The target is a bacterial transposase zinc-ribbon domain-containing protein, or possibly one domain of it.

Target sequence: MKTPKYTIDTLHKEFPNDDVCLDFIFQKRYGHLDYCPKCGVITKFYRIKTRKYYKCPHCAFELYPLANTIFHKSDTPLTKWFFAIYLFSNGKNGTSAKELERHLGVTYKTAWRMAKQIRLMLQENGGMLSGIIVSSTP

Starting minibinder: QEEEEEEELEERLERLFRKLFYLLISILIYSFYPRSGGGDDDEIKRLIREYLEAKRELKELEAQ

All structures and outcomes here are computed predictions, and none has been confirmed by experiment.

## Round 1: Two aromatic rings

The first mutations are I25Y and I44F. Binder I25, in helix 1, rests against target F24, F82 and I85, while I44, in helix 2, has no steady target partner.

The variant badly underperforms in silico, so the starting design remains the reference, the one to build on and beat. The model cannot place this variant reliably. Tyrosine may be too large and polar for the hydrophobic patch at position 25.

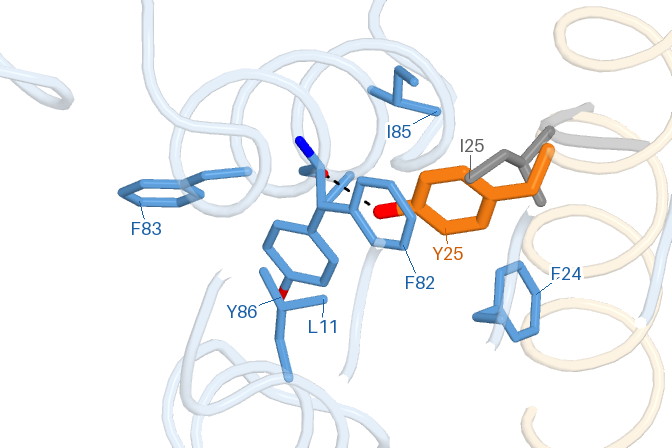
I25Y near target F24, F82 and I85, with the old side chain gray, the new one orange and the target's residues blue. In every panel, a dashed line is a polar contact in that particular model; the text goes by what most predictions agree on, which may be fewer bonds.

## Round 2: Changes in both helices

This round combines R18E, F21L, L52F and E62I. Binder R18 forms a salt bridge with target E14, and F21 nestles among target L11, F15, F82, I85 and Y86. L52 meets target L129, and E62 grazes target K92.

Predicted binding falls sharply, and no convincing complex emerges. Plausibly, the charge reversal repels target E14 while leucine underfills the aromatic pocket.

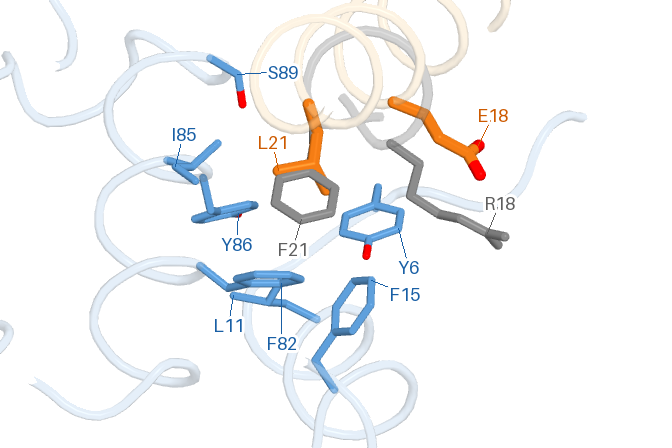
F21L and R18E beside target Y6, L11, F15, F82 and Y86.

## Round 3: Along helix 1

Next come F17Q, L20K, I25V and Y30F. Binder F17 touches target N90, L20 touches target S89, I25 occupies the hydrophobic patch, and Y30 hydrogen-bonds to the target's K28 backbone.

The set outperforms the start in silico and becomes the reference. Q17 reaches target P4, K20 hydrogen-bonds to the target's S89 backbone, V25 retains target F24 and I85, and F30 meets target R29. Binder E10 also gains a salt bridge with target K5. Polar residues may suit the edge of the site, though no single mutation can take the credit.

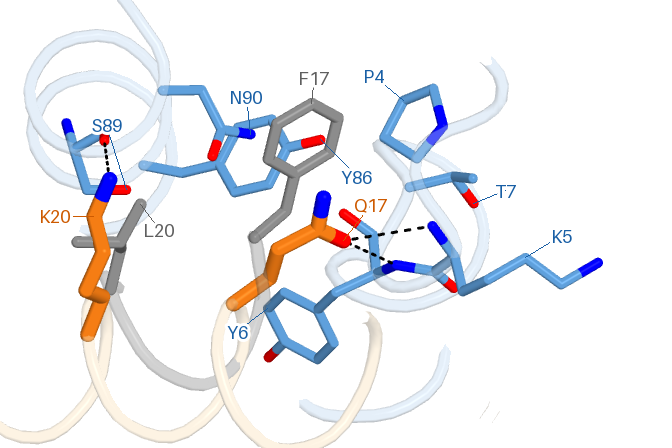
F17Q and L20K with target P4, K5, S89 and N90.

## Round 4: Near the target's N-terminus

E10R and Q17V alter the binder's partners for target K5 and P4.

The pair is predicted to diminish binding. R10 lies close to target K2 and K5, and V17 moves to target Y6. Trading a salt bridge for repulsion is the likely cost.

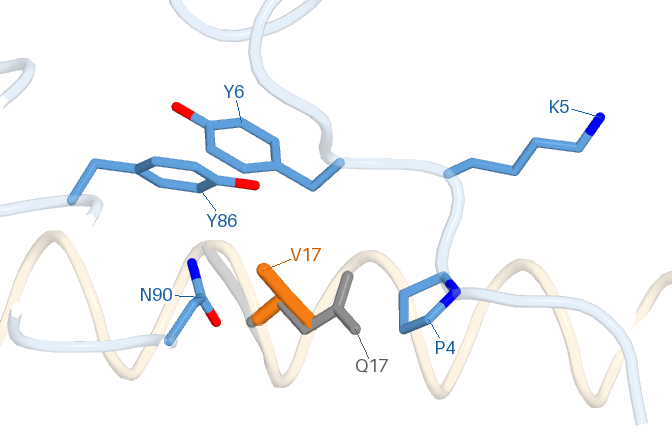
Q17V beside target P4, K5 and Y6.

## Round 5: One charge out, one in

E10L replaces the glutamate paired with target K5, and Y51E replaces a helix 2 ring lying against target L129 and I132.

By the model, this design is less likely to bind. Neither new residue holds a steady target contact, so either loss could be responsible.

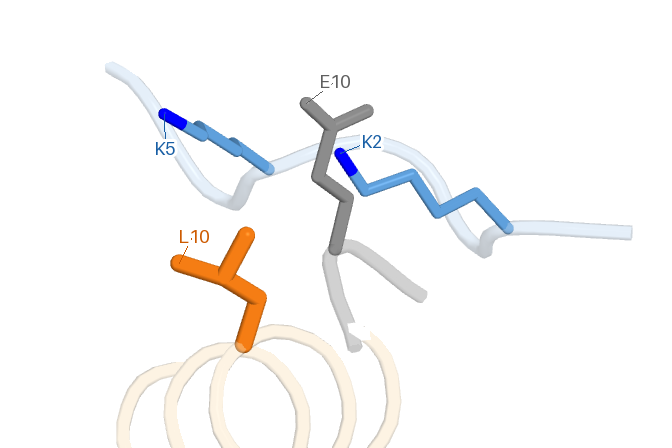
E10L near target K2 and K5.

## Round 6: The loop and helix 2

F32E changes a binder loop residue touching target N68, T69, I70 and M121. With it comes Y51R, at the tyrosine beside target L129 and I132.

The result underperforms in silico. The binder shifts, E32 keeps only target N68, and R51 hydrogen-bonds to the target's G126 backbone. The new polar contacts may not repay the lost hydrophobic packing.

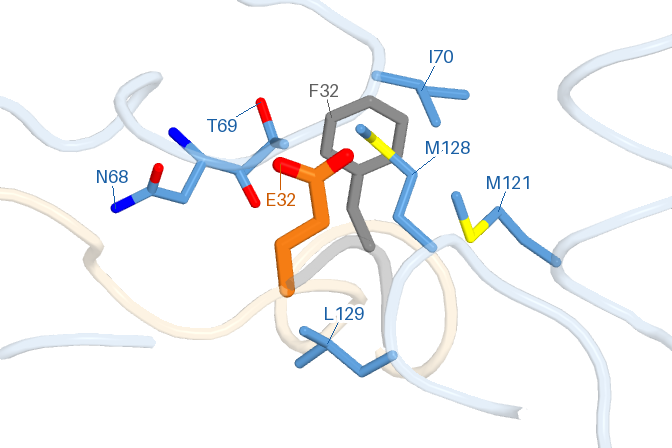
F32E with target N68, T69, I70 and M121.

## Round 7: The end of helix 1

The mutations are V25L, L28F, I29Q and F30Q. Binder V25 contacts target F24 and I85, and L28 sits among target I70, I85, I118, M121 and L122. I29 touches target I25, K28 and R29, the last shared with F30.

Together they are predicted to diminish binding. L25 reaches more residues and F28 keeps the same neighbors, but Q30 leaves target R29 and the E10 salt bridge disappears. Larger residues may crowd the core, and Q29 brings polarity against target F24 and I25.

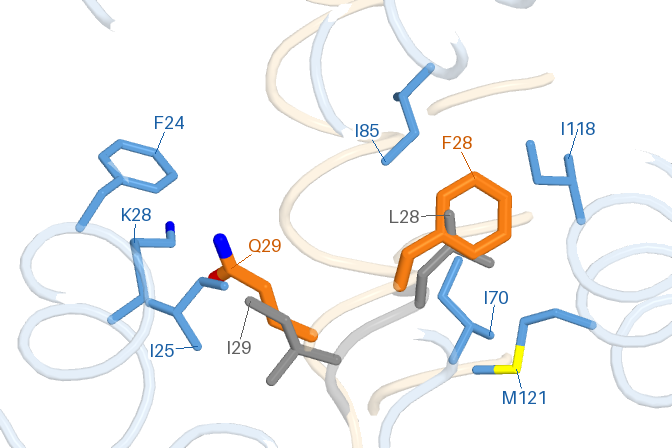
L28F and I29Q among target F24, I25, I70, I85 and M121.

## Round 8: Two charged positions

E14Q changes the binder glutamate lying against target K5 and Y6, while K20F replaces the lysine bonded to the target's S89 backbone.

The model finds this variant far less likely to bind. Q14 loses target Y6, and F20 touches target S89 and I132 without the hydrogen bond. The E10 salt bridge goes too, suggesting a loosened polar edge.

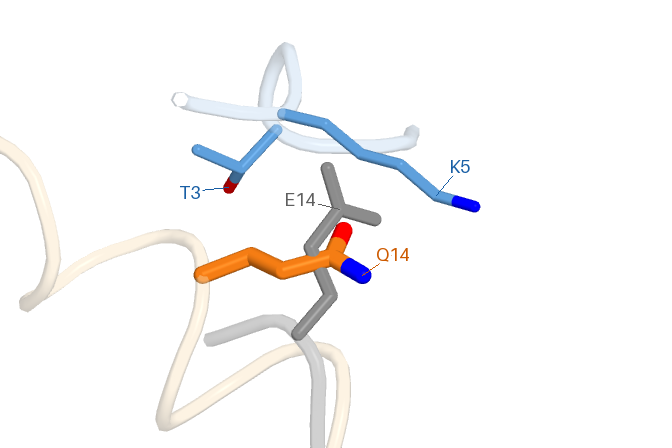
E14Q near target T3 and K5, with the old binder laid onto the new pose.

## Round 9: Two tyrosines

Y33A is paired with Y51R. Binder Y33, in the loop, only brushes target N68, whereas Y51 leans on target L129 and I132.

This design falls far behind the reference in silico. The binder repositions, with R51 bonding to the backbone of target M121 and G126, and binder S31 losing its bond to target N125. These contacts do not readily explain so large a drop.

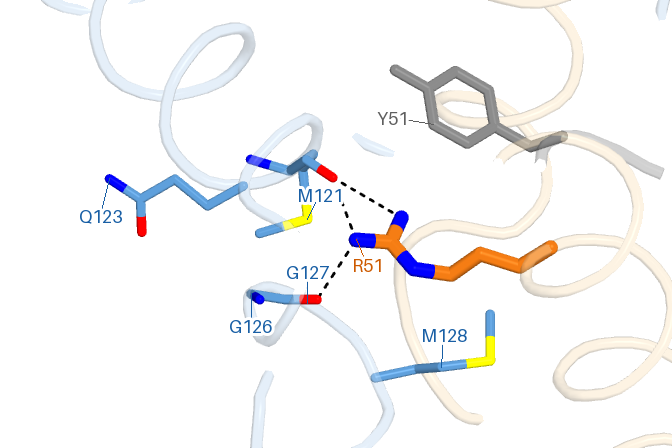
Y51R near target M121 and G126, with the old binder overlaid on the new pose.

## Round 10: Positions 17 and 24

Q17V returns, now with L24Y. Binder Q17 touches target P4, and L24 fits among target I85, F88, S89 and L122.

Modelled binding diminishes. V17 again turns to target Y6, Y24 loses target F88, and binder L28 loses target L122. The tyrosine may disturb nearby packing, although Q17V could also contribute.

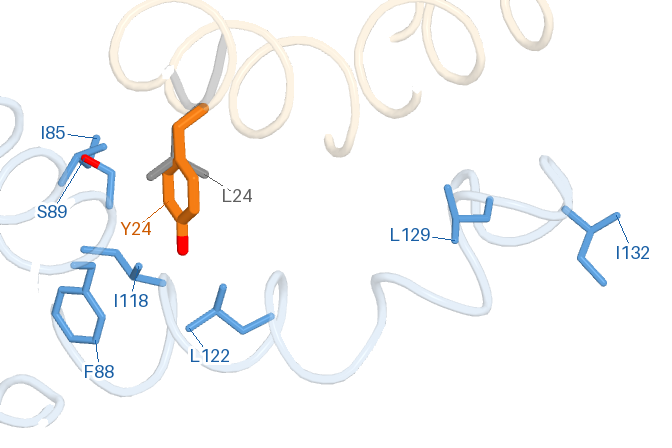
L24Y among target I85, F88, S89 and L122.

## Round 11: Neighboring rings

F21W enlarges the ring in the target's aromatic pocket. Y22F strips the hydroxyl from a residue that hydrogen-bonds to target E14 and touches target F15 and F24.

The pair underperforms by a wide margin in silico. W21 gains a bond to the target's F82 backbone but loses target Y6, and F22 keeps only target F24. Taken with round 2, this hints at a pocket sized for phenylalanine.

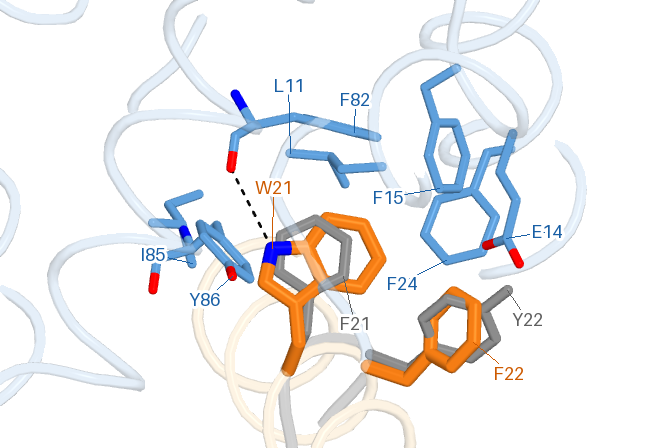
F21W and Y22F with target E14, F15, F24 and F82.

## Round 12: Across the interface

This round brings R18F, F30Y, F32Y and I48L. Binder R18 pairs with target E14, F30 touches target R29, F32 covers target N68, T69, I70 and M121, and I48 meets target N125 and M128.

The combination is less likely to bind, by the model. F18 finds several neighbors but cannot form a salt bridge, and the E10 bridge also vanishes. Y32 keeps only target N68. These losses probably outweigh the gains, which include Y30's restored backbone bond to target K28.

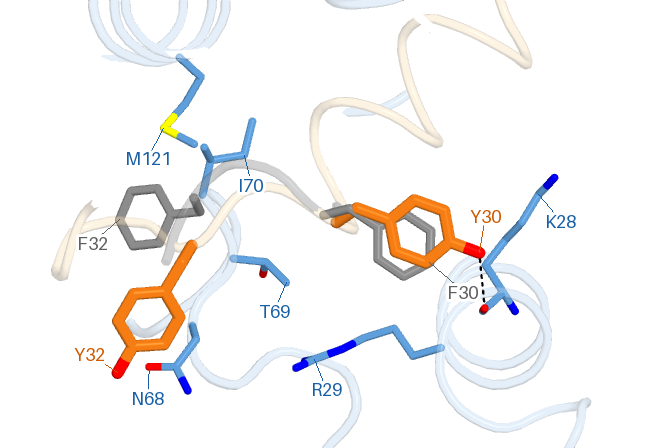
F32Y and F30Y near target K28, R29, N68 and I70.

## Round 13: Three isoleucines and a tyrosine

Here the mutations are I27T, I29Y, I48T and Y51L. Binder I27 and Y51 both touch target L129, I29 lies against target I25, K28 and R29, and I48 meets target N125 and M128.

Binding is predicted to diminish greatly. With no dependable placement, there are no new contacts to interpret, but changing so many hydrophobic residues could disrupt either the interface or the binder's fold.

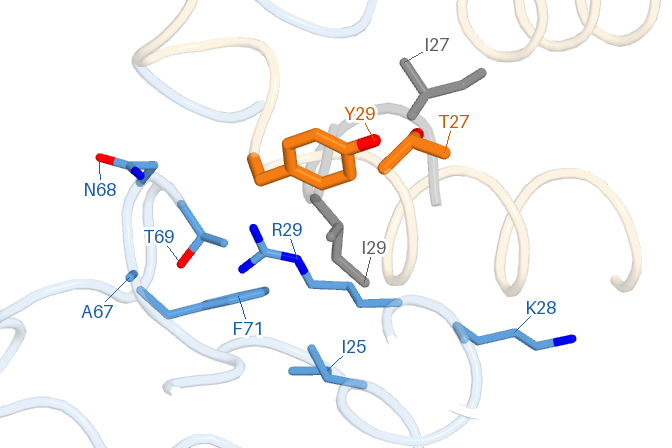
I29Y and I27T near target I25, K28, R29 and T69.

## Round 14: Positions 22 and 33

Y22I replaces the ring that touches target F15 and F24 and bonds to target E14. Y33M changes the loop residue skimming target N68.

The pair is predicted to boost binding, making this the new reference. I22 keeps both aromatic partners, M33 reaches target R29, and binder L13 and Q17 settle against target K5. The hydrogen bond from position 22 appears dispensable here, where its hydrophobic contacts survive.

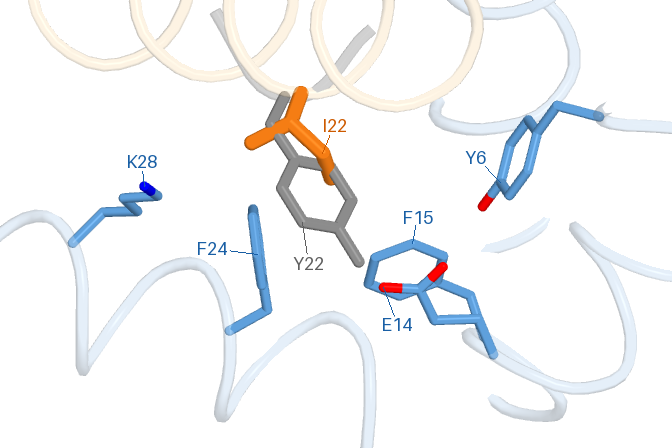
Y22I beside target E14, F15 and F24.

## Round 15: Rearranging charges

E14I, I29Y, R49Y and L52R arrive together. Binder E14 touches target K5 and Y6, I29 meets target I25, K28 and R29, and L52 contacts target L129. R49 has no steady target partner.

The variant heavily underperforms in silico. I14 loses target Y6, Y29 trades target I25 and K28 for T69, and binder V25 loses target F24. As in round 13, tyrosine may be too bulky at position 29.

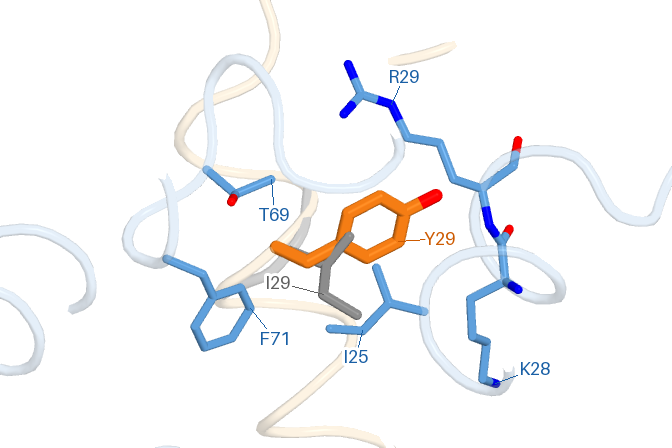
I29Y among target I25, K28, R29 and T69.

## Round 16: Positions 24 and 51

L24A trims the leucine set among target I85, F88, S89 and L122. Y51R replaces a tyrosine that now only grazes target N93 and L129.

By the model, binding becomes much less likely. A24 retains only target L122, the binder shifts, and the E10 salt bridge breaks. Alanine probably leaves a gap in the core.

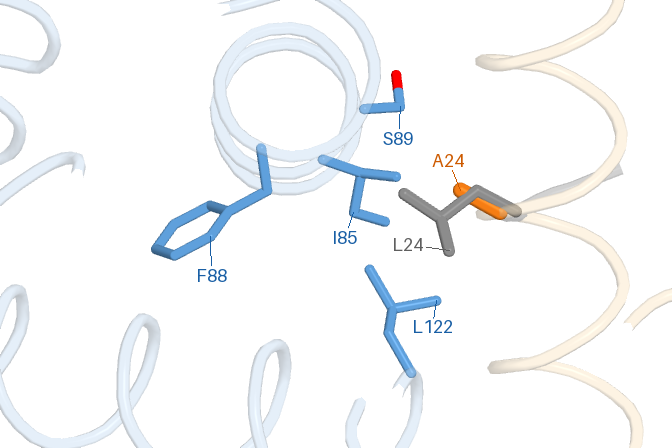
L24A with target I85, F88, S89 and L122.

## Round 17: Positions 10 and 20

E10D shortens the acid paired with target K5, and K20I replaces the lysine bonded to target S89.

Predicted binding is about unchanged, and the reference stays. D10 preserves the salt bridge, while I20 hardly reaches target S89. This suggests that charge matters more than length at position 10, and that the K20 bond is not essential.

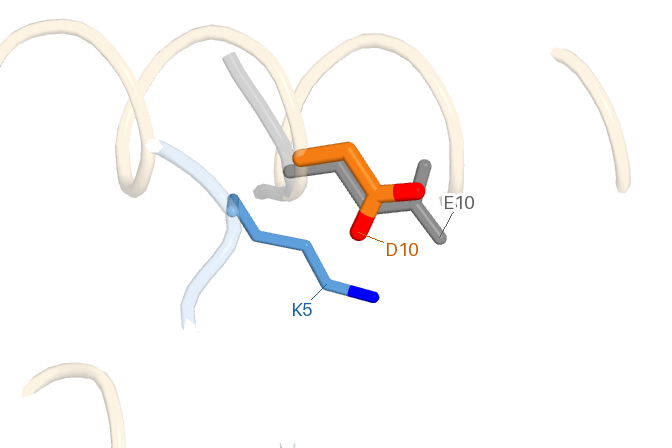
E10D beside target K5.

## Round 18: Two threonines and an arginine

The mutations are L13T, I48T and Y51R. Binder L13 touches target K5, I48 meets target N125 and L129, and Y51 makes only glancing contacts.

This design outperforms the reference in silico and replaces it. T13 keeps target K5, T48 has no steady target contact, and R51 rests on target G127. The binder shifts, bringing S26, I27 and I29 to target K28, L122 and F24, respectively. That new seating may explain the gain. Y51R also appears in three underperforming variants, so any benefit from it seems to depend on context.

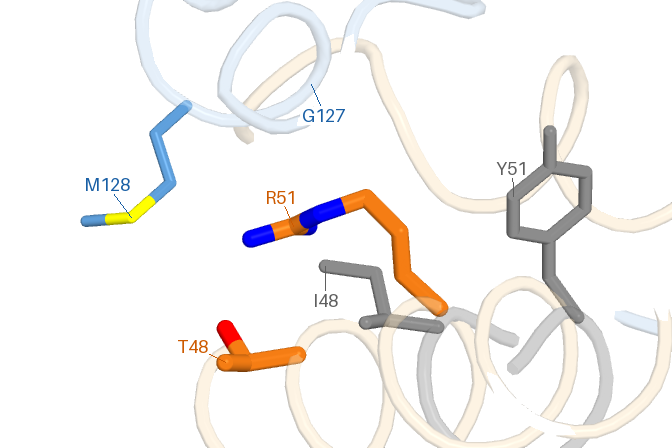
Y51R and I48T near target G127 and M128, with the old binder laid onto the new pose.

## Round 19: Mid-helix and loop

This round tries I22Y, L24A and S36T. Binder I22 touches target F15 and F24, L24 contacts target I85, S89 and L122, and loop residue S36 has no steady target partner.

The model predicts a steep loss of binding. Y22 regains its bond to target E14 but loses target F15, and T36 stays disengaged. A24 again holds only target L122, pointing to the same gap as in round 16.

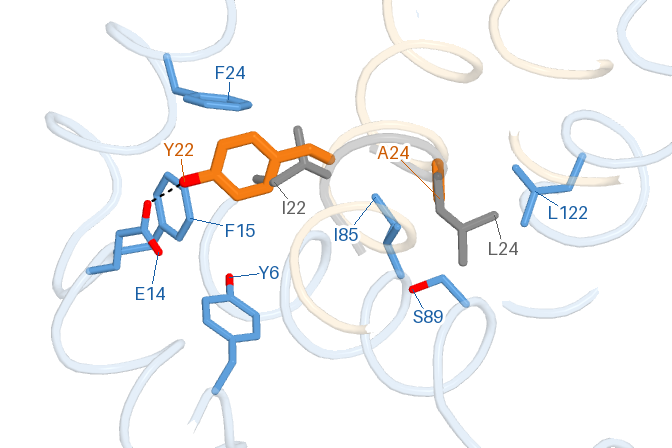
I22Y and L24A with target E14, F15, I85 and L122.

## What the predictions favor

The round 18 design is the best overall and far outperforms the start in silico. It carries L13T, F17Q, L20K, Y22I, I25V, Y30F, Y33M, I48T and Y51R.

Final sequence: QEEEEEEELEERTERLQRKKFILLVSILIFSFMPRSGGGDDDEIKRLTRERLEAKRELKELEAQ

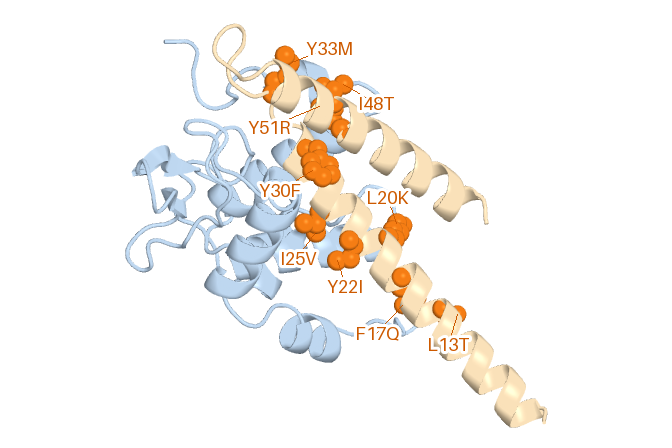
The final complex, with the target pale blue, the binder pale orange and side chains that differ from the start as orange spheres.

Every round changes several residues, so preferences at single positions are inferences. Above all, the predictions favor a closely fitted hydrophobic face on binder helix 1. That means phenylalanine at 21 for the pocket around target F15, F82 and Y86, leucines at 24 and 28 against target I85 and L122, and branched aliphatic residues at 22, 25 and 29 around target F24.

Around that core, they favor complementary polar residues: an acid at binder position 10 for target K5, glutamate at 14 and glutamine at 17 along target K5 and Y6, and arginine at 18 for target E14. Phenylalanine is preferred at loop position 32. In the final pose, helix 2 contributes mostly polar contacts, with E43 pairing with target R29, and R46 and K55 bonding to the target's backbone.

The changes to avoid, by the model, are reversing the charges at binder positions 10 and 18, resizing the side chains at 21 and 24, putting tyrosine at 25 or 29, and making 32 more polar.